# Fitting a minibinder to a Legionella ankyrin repeat protein

How can a small protein grip a surface that is partly oily and partly charged? That was the problem posed by a largely helical site on an ankyrin repeat protein from Legionella. Leucine, isoleucine and tyrosine lay close to acidic and basic side chains, and covering the first group risked taking water away from the second.

The target sequence, possibly a single domain, was: MYTRARFGKELKERVSFQEDIRKIAAWAHEVYIEGSPDQDVEFLRILLILNKMEDGPEFSICFKRLNEIADDLIAGKRNINMDY

The starting minibinder, 76 residues long, was: SVSIRRILRRKLKRFKGRDPEIAKPNILDMILLFGIVNGIELTPEEAVEILEELKDDDDDEDFKEVLEEVIERLRA

Predicted structure:
Amino acid sequence: MYTRARFGKELKERVSFQEDIRKIAAWAHEVYIEGSPDQDVEFLRILLILNKMEDGPEFSICFKRLNEIADDLIAGKRNINMDY
Amino acid sequence: SVSIRRILRRKLKRFKGRDPEIAKPNILDMILLFGIVNGIELTPEEAVEILEELKDDDDDEDFKEVLEEVIERLRA
């Protein structure tokens, strides 16, 4: 089961590898399915926005922004900006 | 639109084979959040229709039971 901080650390690692965006998106969906325990609605929303990257190139988020999102998740920041 | 509903059905199918007690609330949350994330209004009736189609298509009794319980929550 995934916390924000754990997800953020793994996202940052995948970003550091420049992992394929579609693989990152699929992973976010698997995290949603398996590890969304808490009624942390913002986190669930973030996971679905990241998964949306597999649905078309217009939904892709660049690695710079993904790294910033990862840092915000690790820090436990509220109201993380998902708009680009 | 039809493509958005097909995308949602595909994402919901990935709950098949998961722990039912984890899957039920997460499916309900996904239906609600999917509309918000995609900027569409998905009524409870439309959600039920999608879930009924998944249920009718599937031969996995555990998944069908999960879908039935989510449908019941949407109709309450």
């Amino acid at each position: 089961m995934y916390t924000r901080a754990r997800f953020g650390k793994e996202l940052k690692e995948r970003v550091s590898f420049q992992e394929d965006i579609r693989k990152i998106a699929a992973w976010a969906h698997e995290v949603y399915i398996e590890g969304s325990p808490d009624q942390d609605v913002e986190f669930l929303r973030i996971l679905l926005i990241l998964n949306k990257m597999e649905d078309g190139p217009e939904f892709s988020i660049c690695f710079k922004r993904l790294n910033e999102i990862a840092d915000d998740l690790i820090a436990g920041k509220r109201n993380i900006n998902m708009d680009y | 639109s039809v493509s958005i509903r097909r995308i949602l059905r595909r994402k919901l199918k990935r709950f098949k084979g998961r722990d039912p007690e984890i899957a039920k609330p997460n499916i309900l949350d996904m239906i609600l959040l999917f509309g918000i994330v995609n900027g569409i209004e998905l009524t409870p009736e439309e959600a039920v229709e999608i879930l009924e189609e998944l249920k009718d298509d599937d031969d996995d009794e555990d998944f069908k039971e999960v879908l039935e319980e989510v449908i019941e929550r949407l109709r309450a």

All structures and binding outcomes here were computational predictions, and none was measured. Each mutant was made from, and compared with, the current lead, initially this starting design. Mutations always refer to the binder.

## The central methionine and the charged edge

M30S, in the binder's second helix, was predicted to be tolerated. Methionine had rested against target H29 and Y32, with a backbone hydrogen bond to the tyrosine. Serine gave up the histidine but kept the tyrosine contacts and added a hydrogen bond there, perhaps compensating for its smaller size. Mutations that merely tied, like this one, were not kept.

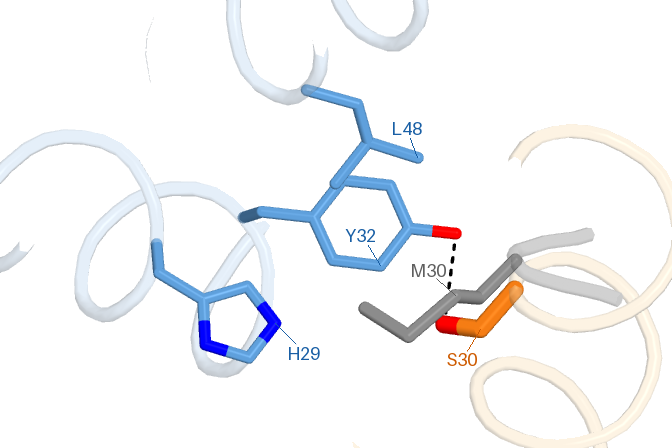
M30S beside target H29, Y32 and L48, with the old side chain gray, the new one orange and target residues blue. Only one of the repeated predictions is pictured each time, with dashes for its possible hydrogen bonds; the discussion ignores those that don't recur across predictions.

M30L also left predicted binding about the same. Leucine stayed on target Y32 and exchanged H29 for L48, apparently an even trade of packing partners.

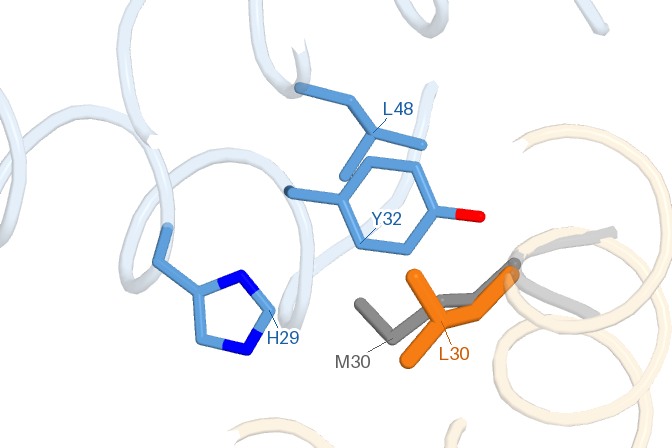
M30L with target H29, Y32 and L48.

K11A/M30S brought a large predicted loss. In the first helix, binder K11 had contacted target H29, hydrogen-bonded to N51 and formed salt bridges with E54 and D55. The mutant could not be placed reliably on the target. Since M30S alone was tolerated, the likely cause was alanine's lack of both reach and charge.

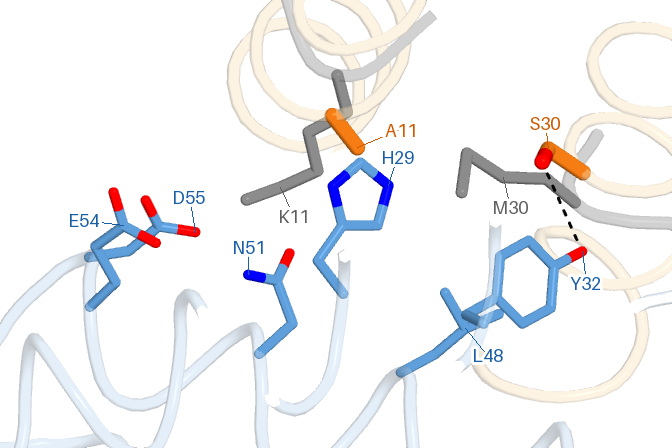
K11A/M30S with target H29, Y32, L48, N51, E54 and D55.

With R18N, in the binder's loop, predicted affinity hardly moved. Asparagine lost arginine's salt bridge to target E30 but still lay against target I33. That charge pair seemed dispensable, as salt bridges often are when water competes for them.

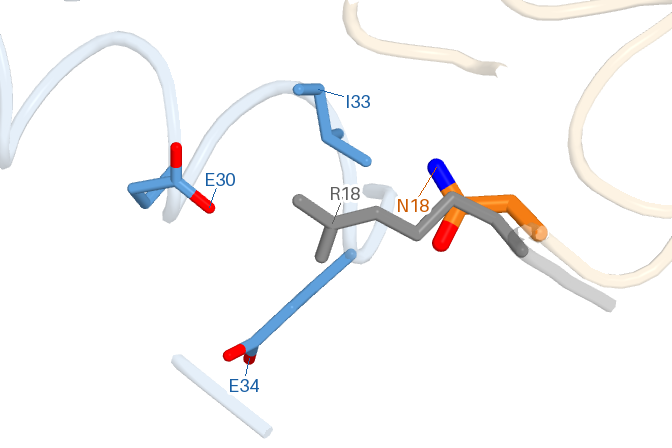
R18N near target E30, I33 and E34.

R10K/K11R was predicted to be severely damaging. Binder R10 had paired with target D55, alongside the lysine's polar network, and no dependable bound arrangement emerged after the swap. Net charge was unchanged, suggesting that side-chain geometry mattered, although neither mutation was tested alone.

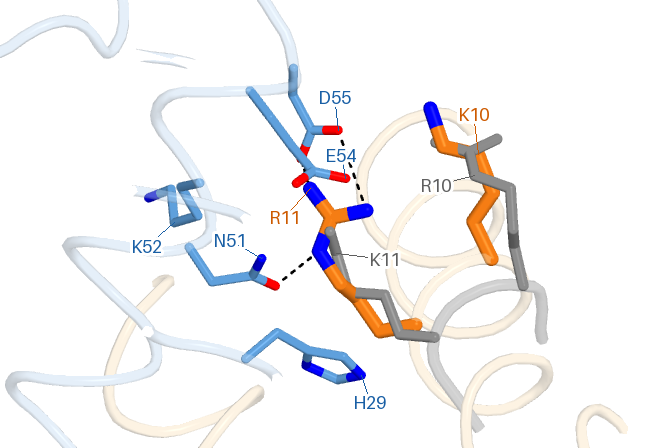
R10K/K11R with target H29, N51, K52, E54 and D55.

R18Q gave a predicted gain and became the current lead. Like asparagine, glutamine gave up target E30 and stayed against target I33, while binder N26 lost its hydrogen bond to that isoleucine's backbone. Glutamine, however, made its own hydrogen bond to this backbone. Its extra methylene plausibly supplied the reach that asparagine lacked.

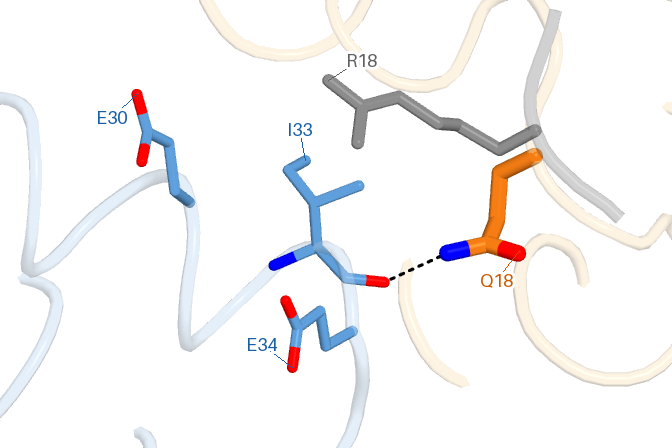
R18Q near target E30, I33 and E34.

## The hydrophobic patch and its neighbors

Predicted binding was much weaker with L33F. Binder L33 had nestled among target V41, L44 and L48, whereas the mutant yielded no trustworthy complex. Phenylalanine is also hydrophobic, so its broad, rigid ring was probably a poor match in shape.

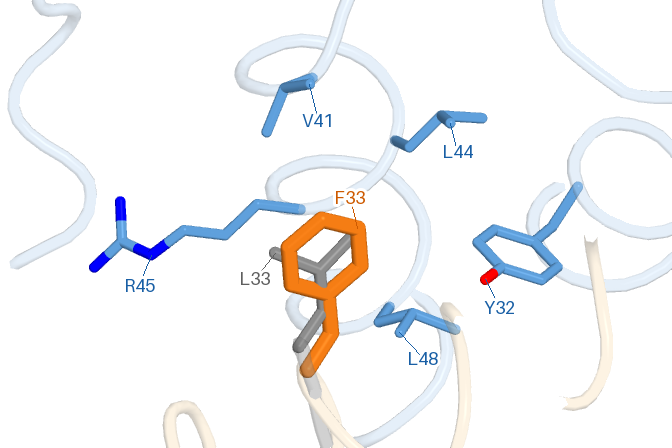
L33F with target Y32, V41, L44, R45 and L48.

I7V was predicted to be neutral. Both isoleucine and valine only grazed target D55, so trimming this first-helix side chain changed little at the interface.

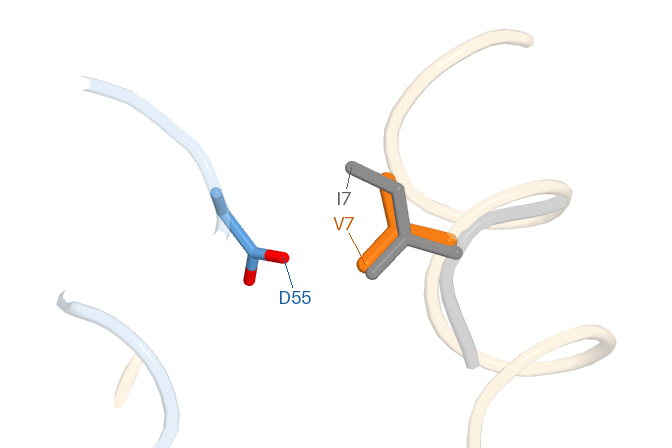
I7V near target D55.

For Q18R/M30A, predicted affinity was far lower. Arginine recovered the salt bridge to target E30 but surrendered glutamine's backbone hydrogen bond. Alanine kept target Y32 while losing H29 and L48. Undoing the earlier gain presumably explained part of the loss, and alanine, with neither leucine's bulk nor serine's hydroxyl, may have added to it.

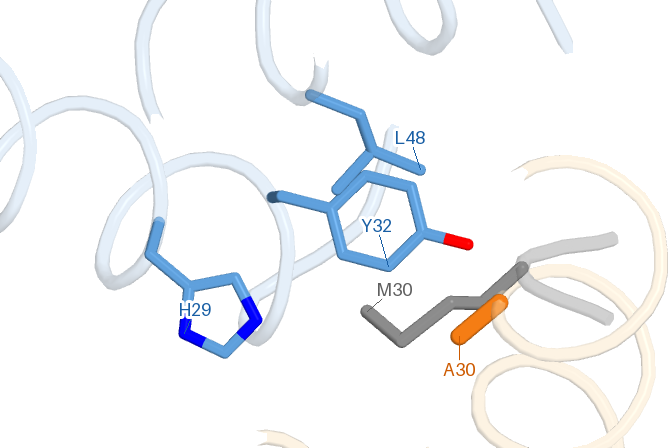
M30A with target H29, Y32 and L48.

Q18R/L33F likewise produced a large predicted loss. It replaced the glutamine bonded to target I33 and the leucine lying against target V41, L44 and L48, leaving no reliable model of the new contacts. L33F alone had done as much, and restoring arginine offered no rescue.

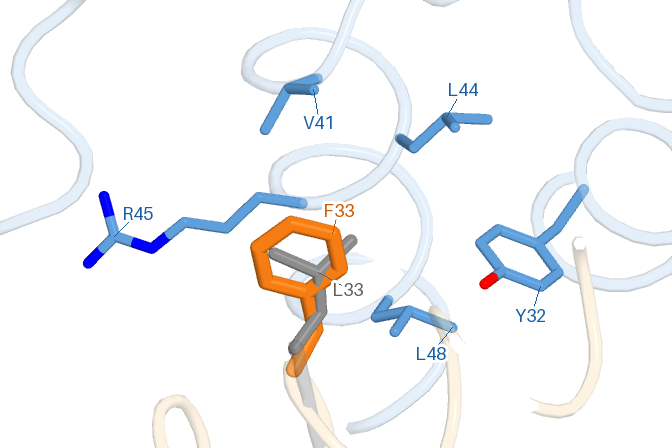
L33F among target Y32, V41, L44, R45 and L48.

L33F/I36E was predicted to be highly damaging too. Binder I36 had made no lasting contact with the target, and the mutant's placement was uncertain. Because the phenylalanine sufficed for such a loss, the result said little about the glutamate.

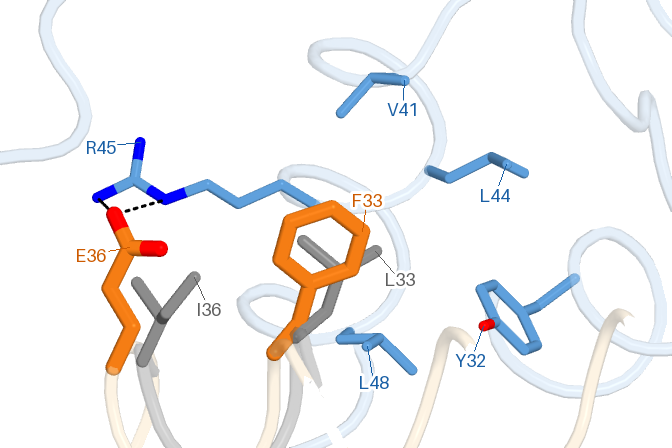
L33F/I36E with target Y32, V41, L44, R45 and L48.

## The rim and the first helix

I22L/F34L made predicted binding far weaker. Binder I22 had only brushed target M1, I33, E34 and G35, and binder F34 had just reached target L48, yet the mutant found no convincing position. Those slight contacts did not explain the result. The binder's own packing may have suffered from either mutation.

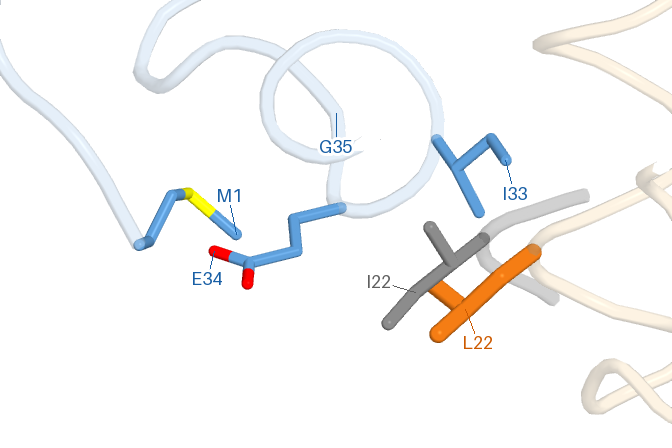
I22L near target M1, I33, E34 and G35.

R10M/I22M lowered predicted affinity, though less drastically. Methionine at position 10 lost the salt bridge to target D55 and found no stable partner, while methionine at 22 only skimmed target M1 and E34. The missing charge pair was a plausible cause, but the two mutations were not separated.

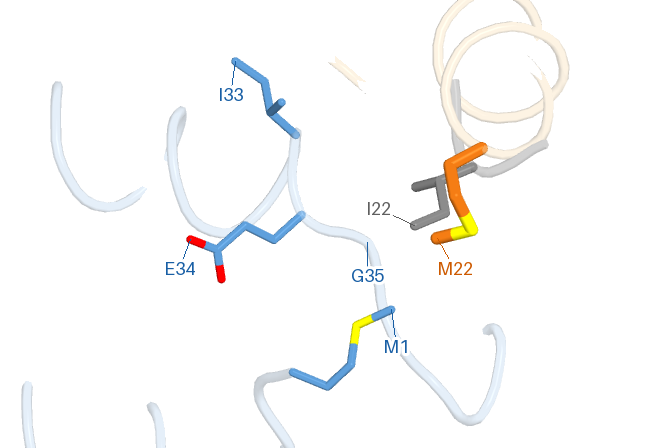
I22M near target M1, I33, E34 and G35.

A large predicted loss followed R10Q/F15L. Binder R10 had paired with target D55, and binder F15 had covered target Y32 and I33. The mutant could not be positioned with confidence. Removing the charge, the aromatic ring or both could have been responsible.

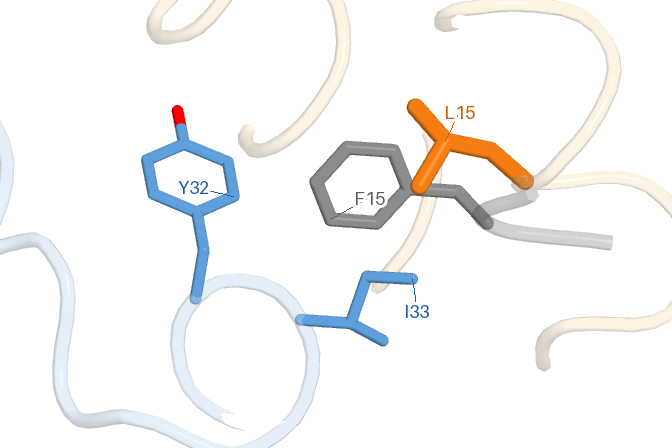
F15L with target Y32 and I33.

## Along the second helix

I36E by itself was predicted to be tolerated. Where isoleucine had no steady partner, glutamate formed a salt bridge with target R45. The cost of pulling those charges out of water may have cancelled their attraction, and the current lead still carried only R18Q.

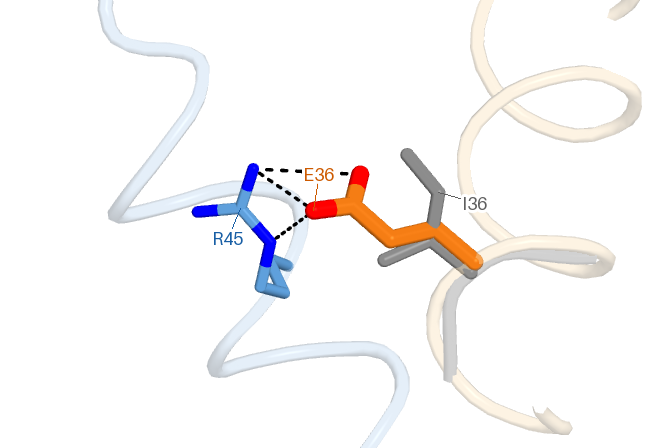
I36E beside target R45.

P25R was predicted to be strongly damaging. Proline had made no persistent target contact, whereas arginine reached target Q39, and further contacts appeared elsewhere. These additions did not account for the loss. One possibility was that proline's rigid backbone helped shape this part of the binder.

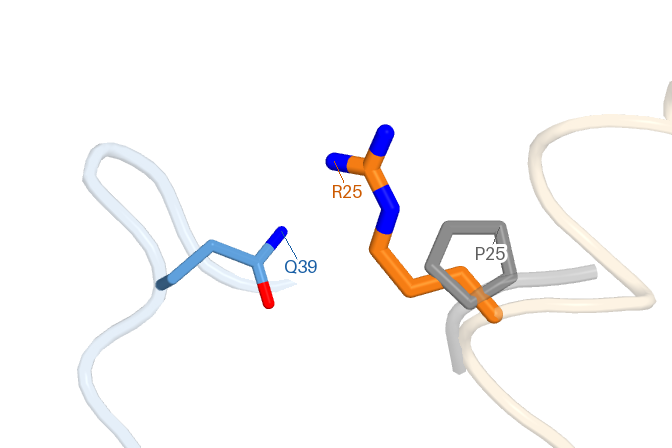
P25R beside target Q39.

With I7V/L33A, predicted affinity fell sharply, and no credible complex remained. I7V alone had been neutral, which pointed to L33A. Alanine was probably too short to replace leucine against target V41, L44 and L48. Taken with the phenylalanine result, this suggested a patch selective for size and shape.

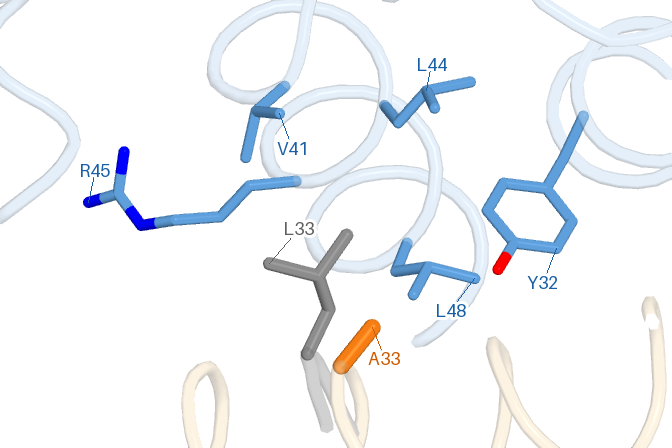
L33A with target Y32, V41, L44, R45 and L48.

N26L/V37I was predicted to be highly advantageous and became the current lead. Leucine kept position 26's backbone hydrogen bond to target Y32 and added packing against target Y32, I33, G35 and L44. Isoleucine at 37 lost valine's backbone hydrogen bond to target K52, but retained target I49 and reached R45 and L48 as well. Both mutations extended the packing across hydrophobic surface, a likely source of the gain, although their separate shares remained unknown.

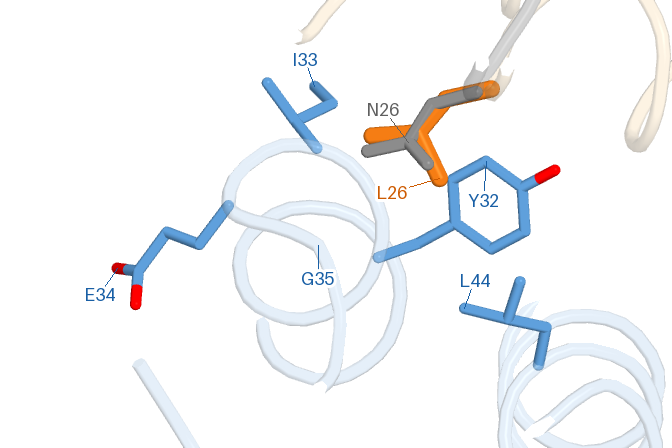
N26L with target Y32, I33, E34, G35 and L44.

## The whole interface

The best design overall carried R18Q/N26L/V37I, and its predicted binding was far stronger than that of the starting design.

Its sequence was: SVSIRRILRRKLKRFKGQDPEIAKPLILDMILLFGIINGIELTPEEAVEILEELKDDDDDEDFKEVLEEVIERLRA

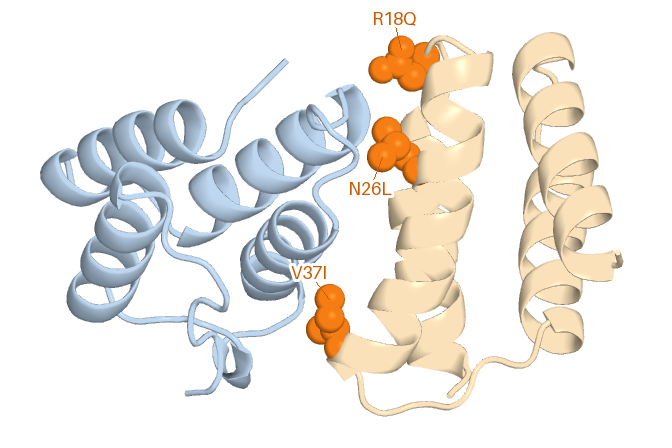
The final complex, with the target pale blue, the binder pale orange and the side chains changed by R18Q/N26L/V37I as orange spheres.

So what did this target want from a binder? The predictions favored a hydrophobic face on the second helix, with binder L26, M30, L33 and I37 covering the surface around target Y32, L44, L48 and I49. Position 33 preferred leucine to either a ring or a methyl group, while position 30 also accepted leucine or serine. On the first helix, the favored arrangement kept binder R10 and K11 facing the acidic patch of target E54 and D55, binder R14 against target H29, and binder F15 over target Y32 and I33. In the loop, position 18 did best with glutamine, an amide long enough to reach the target's backbone.

The predictions argued against shortening binder K11, swapping it with R10, putting arginine in place of P25, or changing I22 and F34 together. Salt bridges to target E30 or R45 brought no evident advantage. What they favored was keeping the charged first helix intact, hydrogen-bonding to the backbone of target I33, and covering the neighboring hydrophobic surface with well-fitted aliphatic side chains.